Designing a minibinder for an SCP2 sterol-binding domain

How do you hold on to a surface made largely of methionine? Its side chain is greasy and flexible, so it offers plenty to bury but little fixed shape to match. That is the problem at this site on an SCP2 sterol-binding domain-containing protein from a Saprospiraceae bacterium, where methionine-rich helices sit beside loops carrying lysines and other polar groups.

Target sequence: MTVKEFLNNLPNRVEPEALAGKESLFHFEISGEDGGDYTVKIADNQIEVMDGLVGDAKCTVKAKSKNFLKVINGETKAMMAVMMGKVKISNLSEMMEFAKYLGF

Starting minibinder, 75 residues: SEEEEEERFIREMEEHVIRGLEKFKELRRRDPSIKRLIMRLRLGGKIYVLVARPGDQIELVRTISLNGEEEEEEQ

Predicted complex (target, then binder):
């Protein structure tokens, strides 16, 4: 599973009711094999995923693809990855609020 | 266990983030010219340095090892 495949499947992992009243915008800057820049917008009871860095992010996630994939496959918990310096997150409060919707 | 210690570290960091944001909001309520709050969490032989900024933003900006070694950051 690639980073792009994982992120593009996020809308299929979340019930619309769980997103009621929630708004955010995340940038993912993933380096390394099969990496890329992505935007994940949470609004209007849905998750929209776009290629590239679109809009103004409330939170930016930076990681090498190998480290990001370890987080989303459950091998490493997201906060531990941050504390170990494997993933850099510009806004921990936003990450904590939206973790379950992002697969963290 | 190692898993239990990891979960405790995560809980400690999350609680620190929450309390830090609450403190920053209170400071800014009394003095809106305050633009950031630098906070330190000592945990597991390290010091985690966080910075809170307006808009409920808080970021881990540095980790300092108390055994004298600088930690390499990976991305």
């Amino acid at each position: 599973m690639t980073v792009k495949e994982f992120l593009n499947n996020l809308p299929n992992r979340v019930e619309p009711e769980a997103l009621a009243g929630k708004e955010s915008l995340f940038h993912f800057e993933i380096s390394g094999e099969d990496g890329g820049d992505y935007t994940v917008k949470i609004a209007d009871n849905q998750i929209e995923v776009m290629d590239g860095l679109v809009g103004d992010a409330k939170c930016t996630v930076k990681a090498k693809s190998k480290n990001f994939l370890k987080v989303i496959n459950g091998e490493t918990k997201a906060m531990m990855a941050v504390m170990m310096g494997k993933v850099k997150i510009s806004n921990l409060s936003e990450m904590m609020e939206f973790a379950k919707y992002l697969g963290f | 266990s190692e898993e239990e210690e990891e979960e405790r570290f995560i809980r400690e960091m999350e609680e620190h983030v929450i309390r830090g944001l609450e403190k920053f909001k209170e400071l800014r309520r009394r003095d809106p010219s305050i633009k950031r709050l630098i906070m330190r969490l000592r945990l597991g032989g390290k010091i985690y340095v966080l910075v809170a900024r307006p808009g409920d933003q808080i970021e881990l900006v540095r980790t300092i090892s108390l055994n004298g070694e600088e930690e390499e950051e990976e991305q």

At the outset, the binder's first helix lays I10, M13, E14, V17 and I18 across a target patch that includes M79, M80, M83, L92 and M96, while binder E7 forms a salt bridge with target K77. The binder's third strand runs along target S90, N91 and L92. Every structure and every effect on binding here is computed, with no experiment behind it. Each design mutates the best one so far, which I call the incumbent.

1. Here is the prediction for Q57->S + I58->S + E59->L: binding is far down. In the incumbent, these third-strand residues meet target N91, L92 and S90 respectively, with I58 making a hydrogen bond from backbone to backbone. The variant cannot be placed reliably on the target. Serine favors strands less than isoleucine does and may weaken this pairing, but the three mutations cannot be separated.

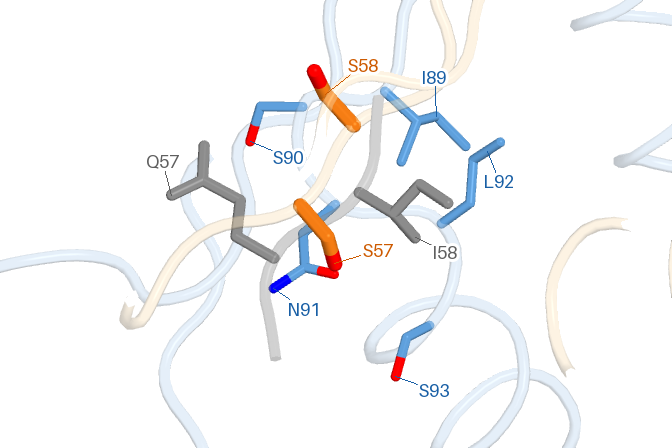
Q57->S and I58->S overlaid on the earlier pose near target I89 to S93, with old side chains gray, new ones orange and target residues blue. Dashes in these pictures mark polar contacts in a single prediction; the discussion ignores those that don't recur across predictions.

2. Following I18->P + Q57->N + E73->I, the target is expected to be bound far worse than by the incumbent. Binder I18 starts against target M96 and Q57 against N91, while loop residue E73 only grazes G85. No trustworthy pose emerges afterward. My main suspect is the proline, which lacks the amide hydrogen needed for regular helical bonding.

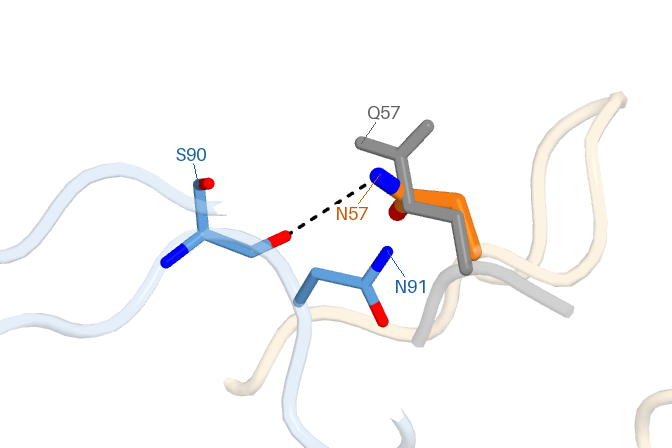
Q57->N beside target S90 and N91.

3. Grafting M13->F + K46->R onto the incumbent improves its predicted grip on the target. In the first helix, F13 keeps the methionine's contacts with target M79 and M83 and also reaches L92. Binder E14 gains packing against M79, and T63 gains a hydrogen bond to the M83 backbone. Position 46, in the second strand, makes no lasting contact either way. A rigid ring among flexible methionines is therefore the likelier cause, although it is not tested alone. Both mutations carry forward.

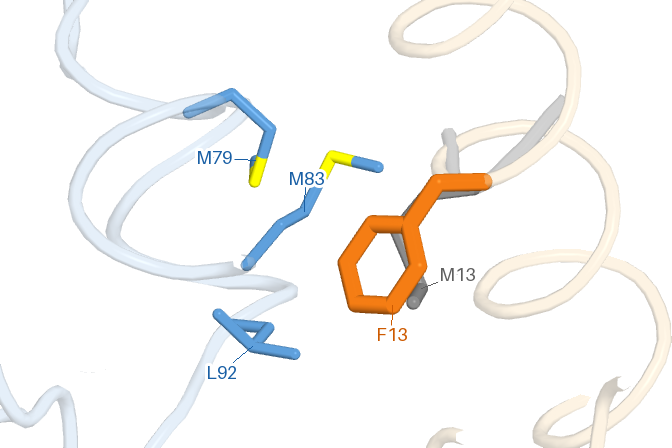
M13->F with target M79, M83 and L92.

4. Engineered into the incumbent, E14->S + L60->E + E74->D greatly loosens modelled binding. Before mutation, binder E14 lies against target M79 and M96, third-strand L60 rests on V82, and E74 has no stable partner. The variant's placement is uncertain. Serine may be too short to cover the methionines, and glutamate at 60 would bring a charge to a nonpolar contact, where shedding its water is costly.

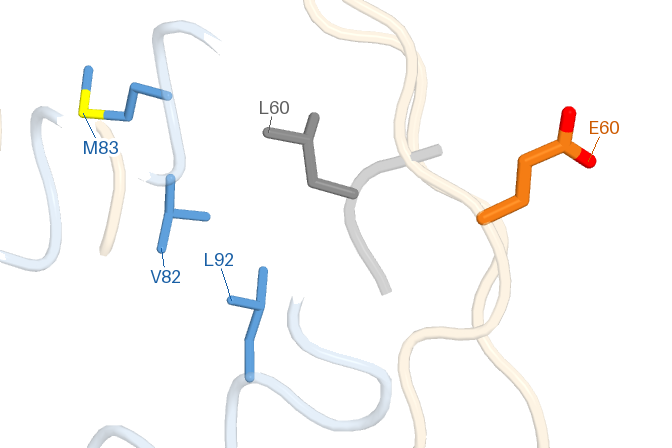
L60->E overlaid on the earlier pose, with target V82, M83 and L92.

5. The computed interaction between the target and the F9->H + R36->E + E74->D variant benefits. Helix position 9 just brushes target M83 before and after, and loop position 36 has no steady contact. Near the binder's C terminus, D74 now skims target K64, N67 and G85, where E74 had no regular partner. Extra negative charge may suit this lysine-bearing site, but such faint contacts do not really explain the gain. All three mutations join the incumbent.

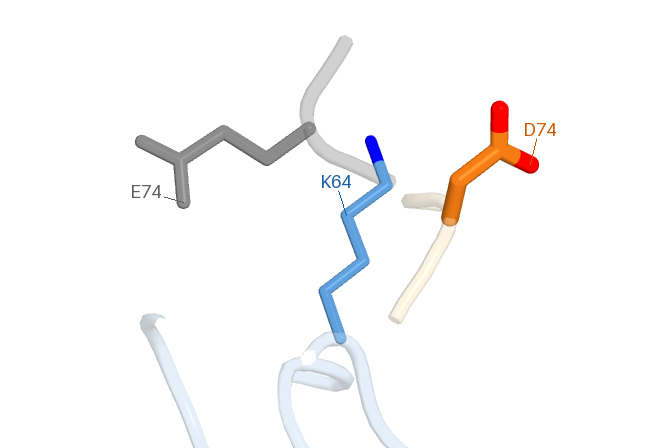
E74->D near target K64, with the old binder overlaid on the new pose.

6. The I10->L + K25->R + Q57->R variant, modelled with the target, is seemingly a weaker binder. L10 keeps target M79 and M80 but loses K77, and helix position 25 remains out of steady contact. R57 still meets N91 and adds a hydrogen bond to the backbone of target K58. Elsewhere, binder D56 gains a bond to S93, but E6 loses its salt bridge to K77, and I58 and T63 lose bonds to N91 and M83. Isoleucine's particular shape may help seat the helix near K77.

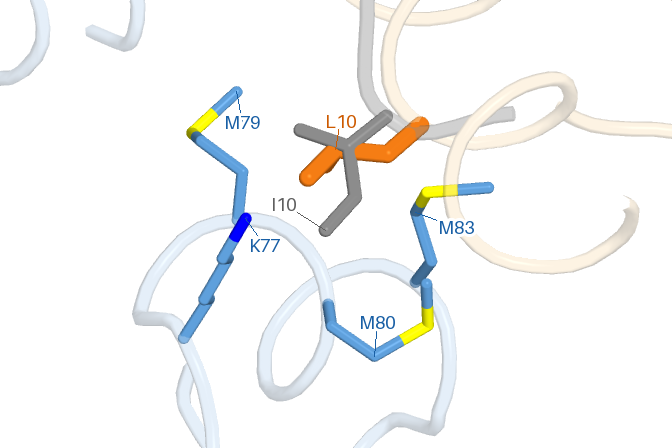
I10->L with target K77, M79, M80 and M83.

7. The call for I10->Q + F13->Y + L21->I is that predicted binding is sharply down. These mutations are all in the first helix. Q10 gives up target K77 and Y13 gives up L92, though both keep their methionine contacts, and binder E6 lets go of K77 and M80. Gains such as closer contact between I21 and target S93 do not compensate. Adding an amide and a hydroxyl to a greasy interface plausibly accounts for the loss.

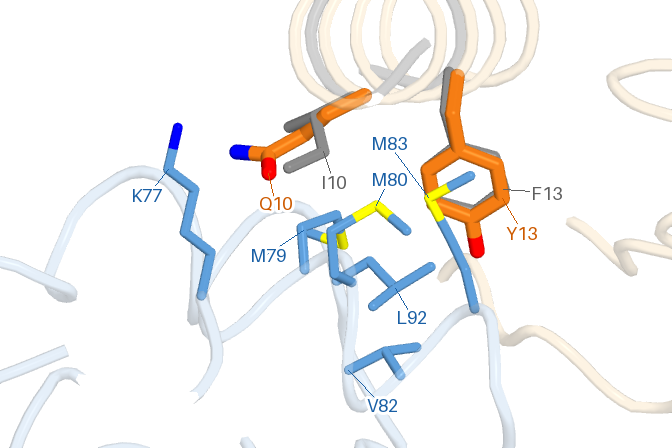
I10->Q and F13->Y among target K77, M79, M80, V82, M83 and L92.

8. After I10->Q + L50->K, the target is predicted to be held far more weakly than by the incumbent. Binder I10 normally covers target K77, M79 and M80, while second-strand L50 hardly reaches L92. There is no dependable pose to compare. Glutamine at 10 again accompanies a large loss, although lysine at 50 could also disturb the binder's own packing.

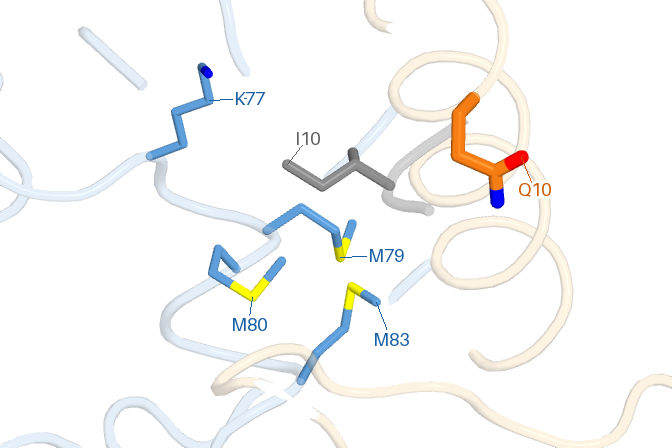
I10->Q overlaid on the earlier pose, with target K77, M79, M80 and M83.

9. Adding E14->Q + M39->R to the incumbent loosens its computed grip severely. Binder E14 lies on target M79 and M96, whereas M39, in the first strand, has no consistent target contact. The variant finds no convincing binding mode. Since glutamine nearly preserves glutamate's shape, I suspect that arginine upsets the fold, but the lost charge at 14 could matter too.

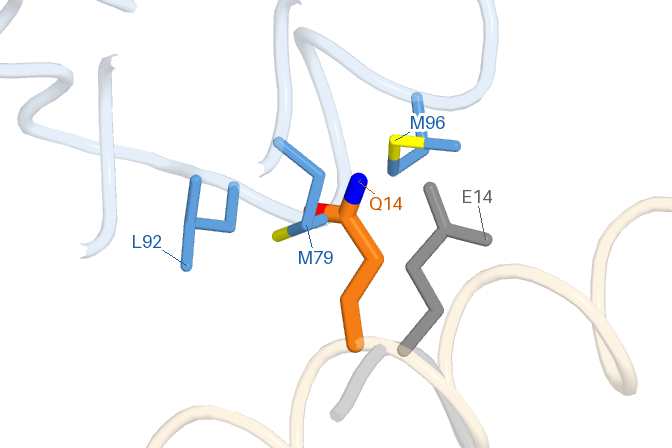
E14->Q with target M79, L92 and M96.

10. Built into the incumbent, F13->L + Y48->F greatly weakens predicted binding. Where F13 spans target M79, M83 and L92, leucine retains only M83, and the salt bridge from binder E6 to K77 also goes. Second-strand position 48 sits against M83 with or without its hydroxyl. That points toward position 13, where being hydrophobic is apparently not enough without the ring's reach.

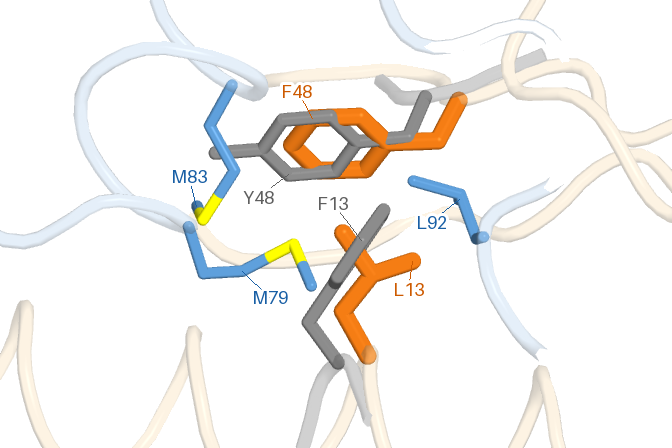
F13->L and Y48->F beside target M79, M83 and L92.

11. The modelled interaction with the M39->R + I58->V variant suffers badly. In the incumbent, binder I58 bonds to target N91 and L92 through its backbone, and M39 lies outside the interface. The new complex is too uncertain to read. Valine offers the same backbone groups, so suspicion falls again on M39->R, shared with design 9.

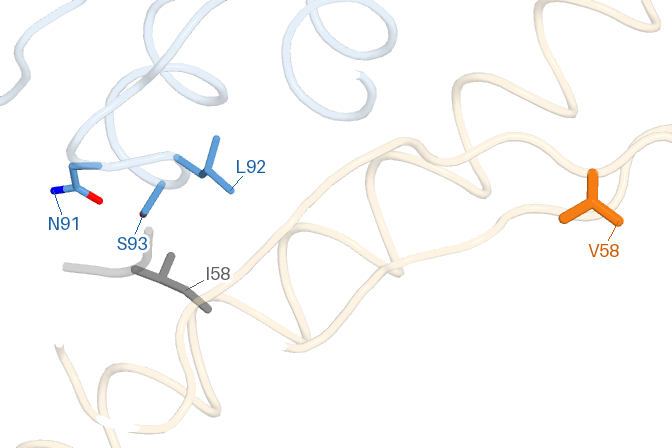
I58->V overlaid on the earlier pose, with target N91, L92 and S93.

12. Modelled in complex, the R46->F + I58->V + D74->H variant seems about as good a binder as the incumbent. F46 settles against target M84, which arginine only grazes, and position 74 stays peripheral. V58 keeps the backbone bond to L92 but loses that to N91. Binder H9, Y48 and D56 gain contacts with M83, M84 and S93 respectively. The effects may cancel or simply be small, and the incumbent stays.

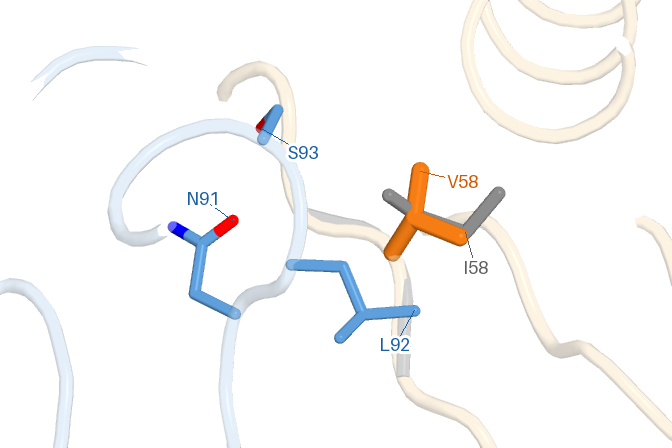
I58->V beside target N91, L92 and S93.

13. For F13->L + E59->D + D74->E, the prediction is that binding is far down. The original residues are F13 on target M79, M83 and L92, E59 on S90, and D74 at the rim. With no credible pose, their replacements' contacts are unknown. Losing the ring fits design 10, although aspartate at 59, a poor strand former, may add to the damage.

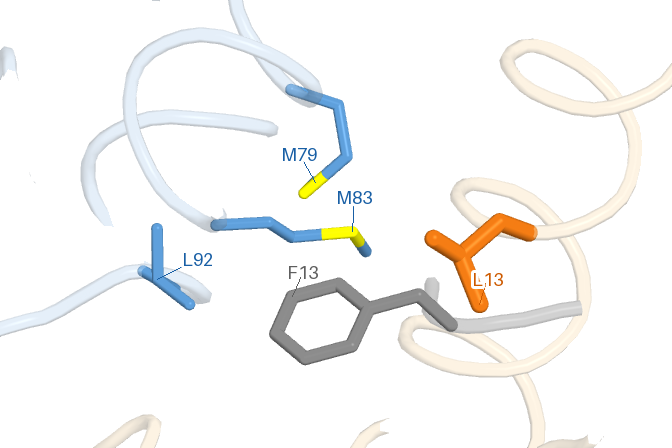
F13->L with target M79, M83 and L92.

14. Following L60->F + D74->E, the target is expected to be bound much less well. Binder L60 nestles against target V82 and M83, but the larger phenylalanine makes only glancing contacts there. E74 loses the light touches of D74. Along the strand, E59 leaves S90 and I58 loses its bond to N91, despite new contacts with L92 and S93. The ring probably fits poorly and shifts the strand.

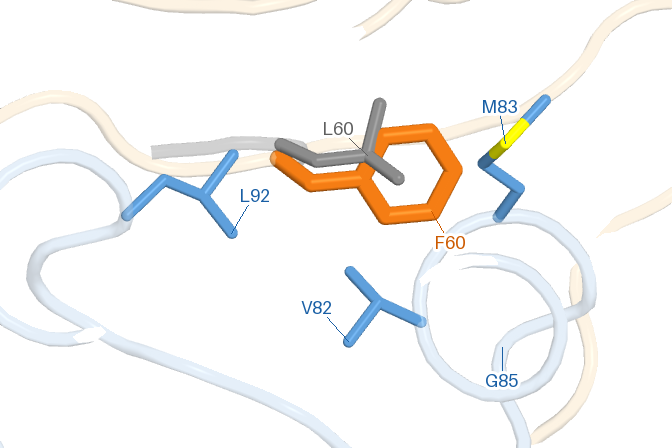
L60->F near target V82, M83, G85 and L92.

15. Grafting I10->V + L60->W + Q75->E onto the incumbent drastically loosens its predicted grip. W60 rests on target G85 instead of V82 and M83, and the terminal E75 trades glutamine's packing on K88 for a faint touch on K64. V10 loses K77, and the salt bridge from binder E6 goes too, as in designs 6 and 7. Each mutation sacrifices a contact, so all may contribute.

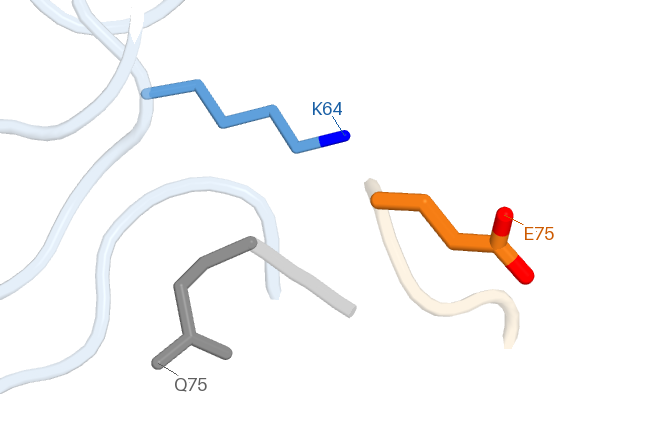
Q75->E near target K64, with the old binder overlaid on the new pose.

16. Introduced into the incumbent, E7->K + F13->L weakens computed binding by a wide margin. Binder E7 normally pairs with target K77, and F13 bridges M79, M83 and L92. No reliable complex results. Lysine would face a like charge, but every design with leucine at 13 has lost heavily, so the cost of the charge reversal itself is unclear.

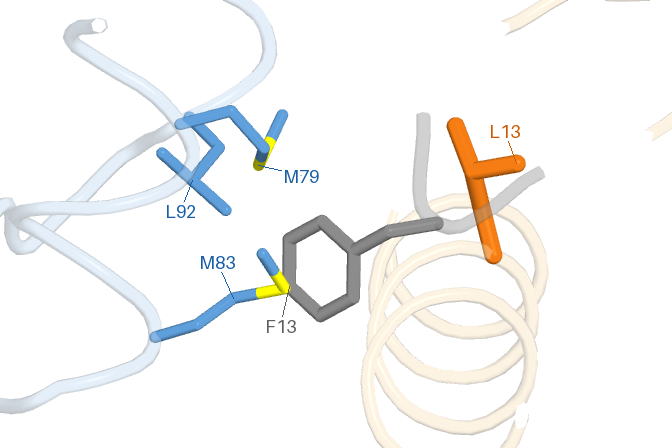
F13->L alongside target M79, M83 and L92.

17. The predicted interaction between the target and the D56->P + I58->V variant is essentially unaffected. Loop residue D56 and strand residue I58 both make backbone hydrogen bonds to target N91 in the incumbent. P56 merely brushes N91, and V58 keeps only the pairing with L92. The N91 bonds thus look dispensable, and valine's second neutral showing strengthens the case against M39->R in design 11. Neither mutation is kept.

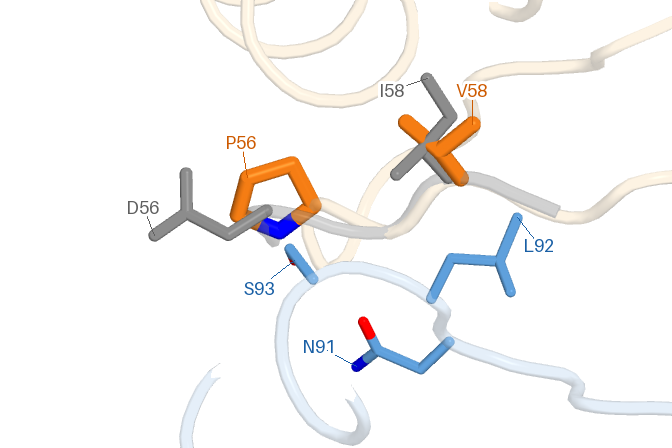
D56->P and I58->V with target N91, L92 and S93.

The best overall is design 5, which carries F9->H + M13->F + R36->E + K46->R + E74->D. It is predicted to bind far better than the starting design, and its interface is modelled with confidence.

Final sequence: SEEEEEERHIREFEEHVIRGLEKFKELRRRDPSIKELIMRLRLGGRIYVLVARPGDQIELVRTISLNGEEEEEDQ

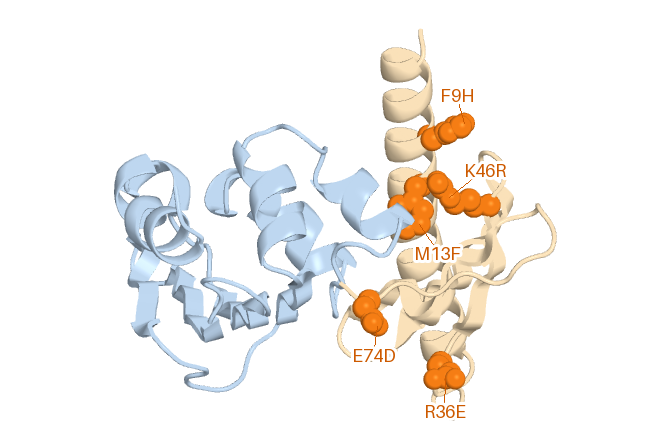
The whole final complex, with the target pale blue, the binder pale orange and side chains that differ from the start as orange spheres.

So what does this target want? The predictions favor a helix that covers the methionine patch with well-fitted, mostly nonpolar side chains. Phenylalanine at binder position 13 reaches target M79, M83 and L92 together, which methionine, leucine and tyrosine do not. Isoleucine at 10 spans K77, M79 and M80, with the acidic E6 and E7 pairing with K77. Binder E14, V17 and I18 cover M96, and the Y48 ring lies on M83.

On the third strand, the predictions favor a β-branched residue at 58, isoleucine or valine, whose backbone pairs with target L92, and leucine at 60 against V82 and M83. Binder positions 46, 56 and 74 appear more forgiving.

They disfavor polar or smaller replacements at 10 and 13, charged or aromatic residues at 60, proline at 18, and arginine at 39, even though that last position has no steady target contact. Because every design combines mutations, these preferences are inferences, firmest where the same pattern recurs.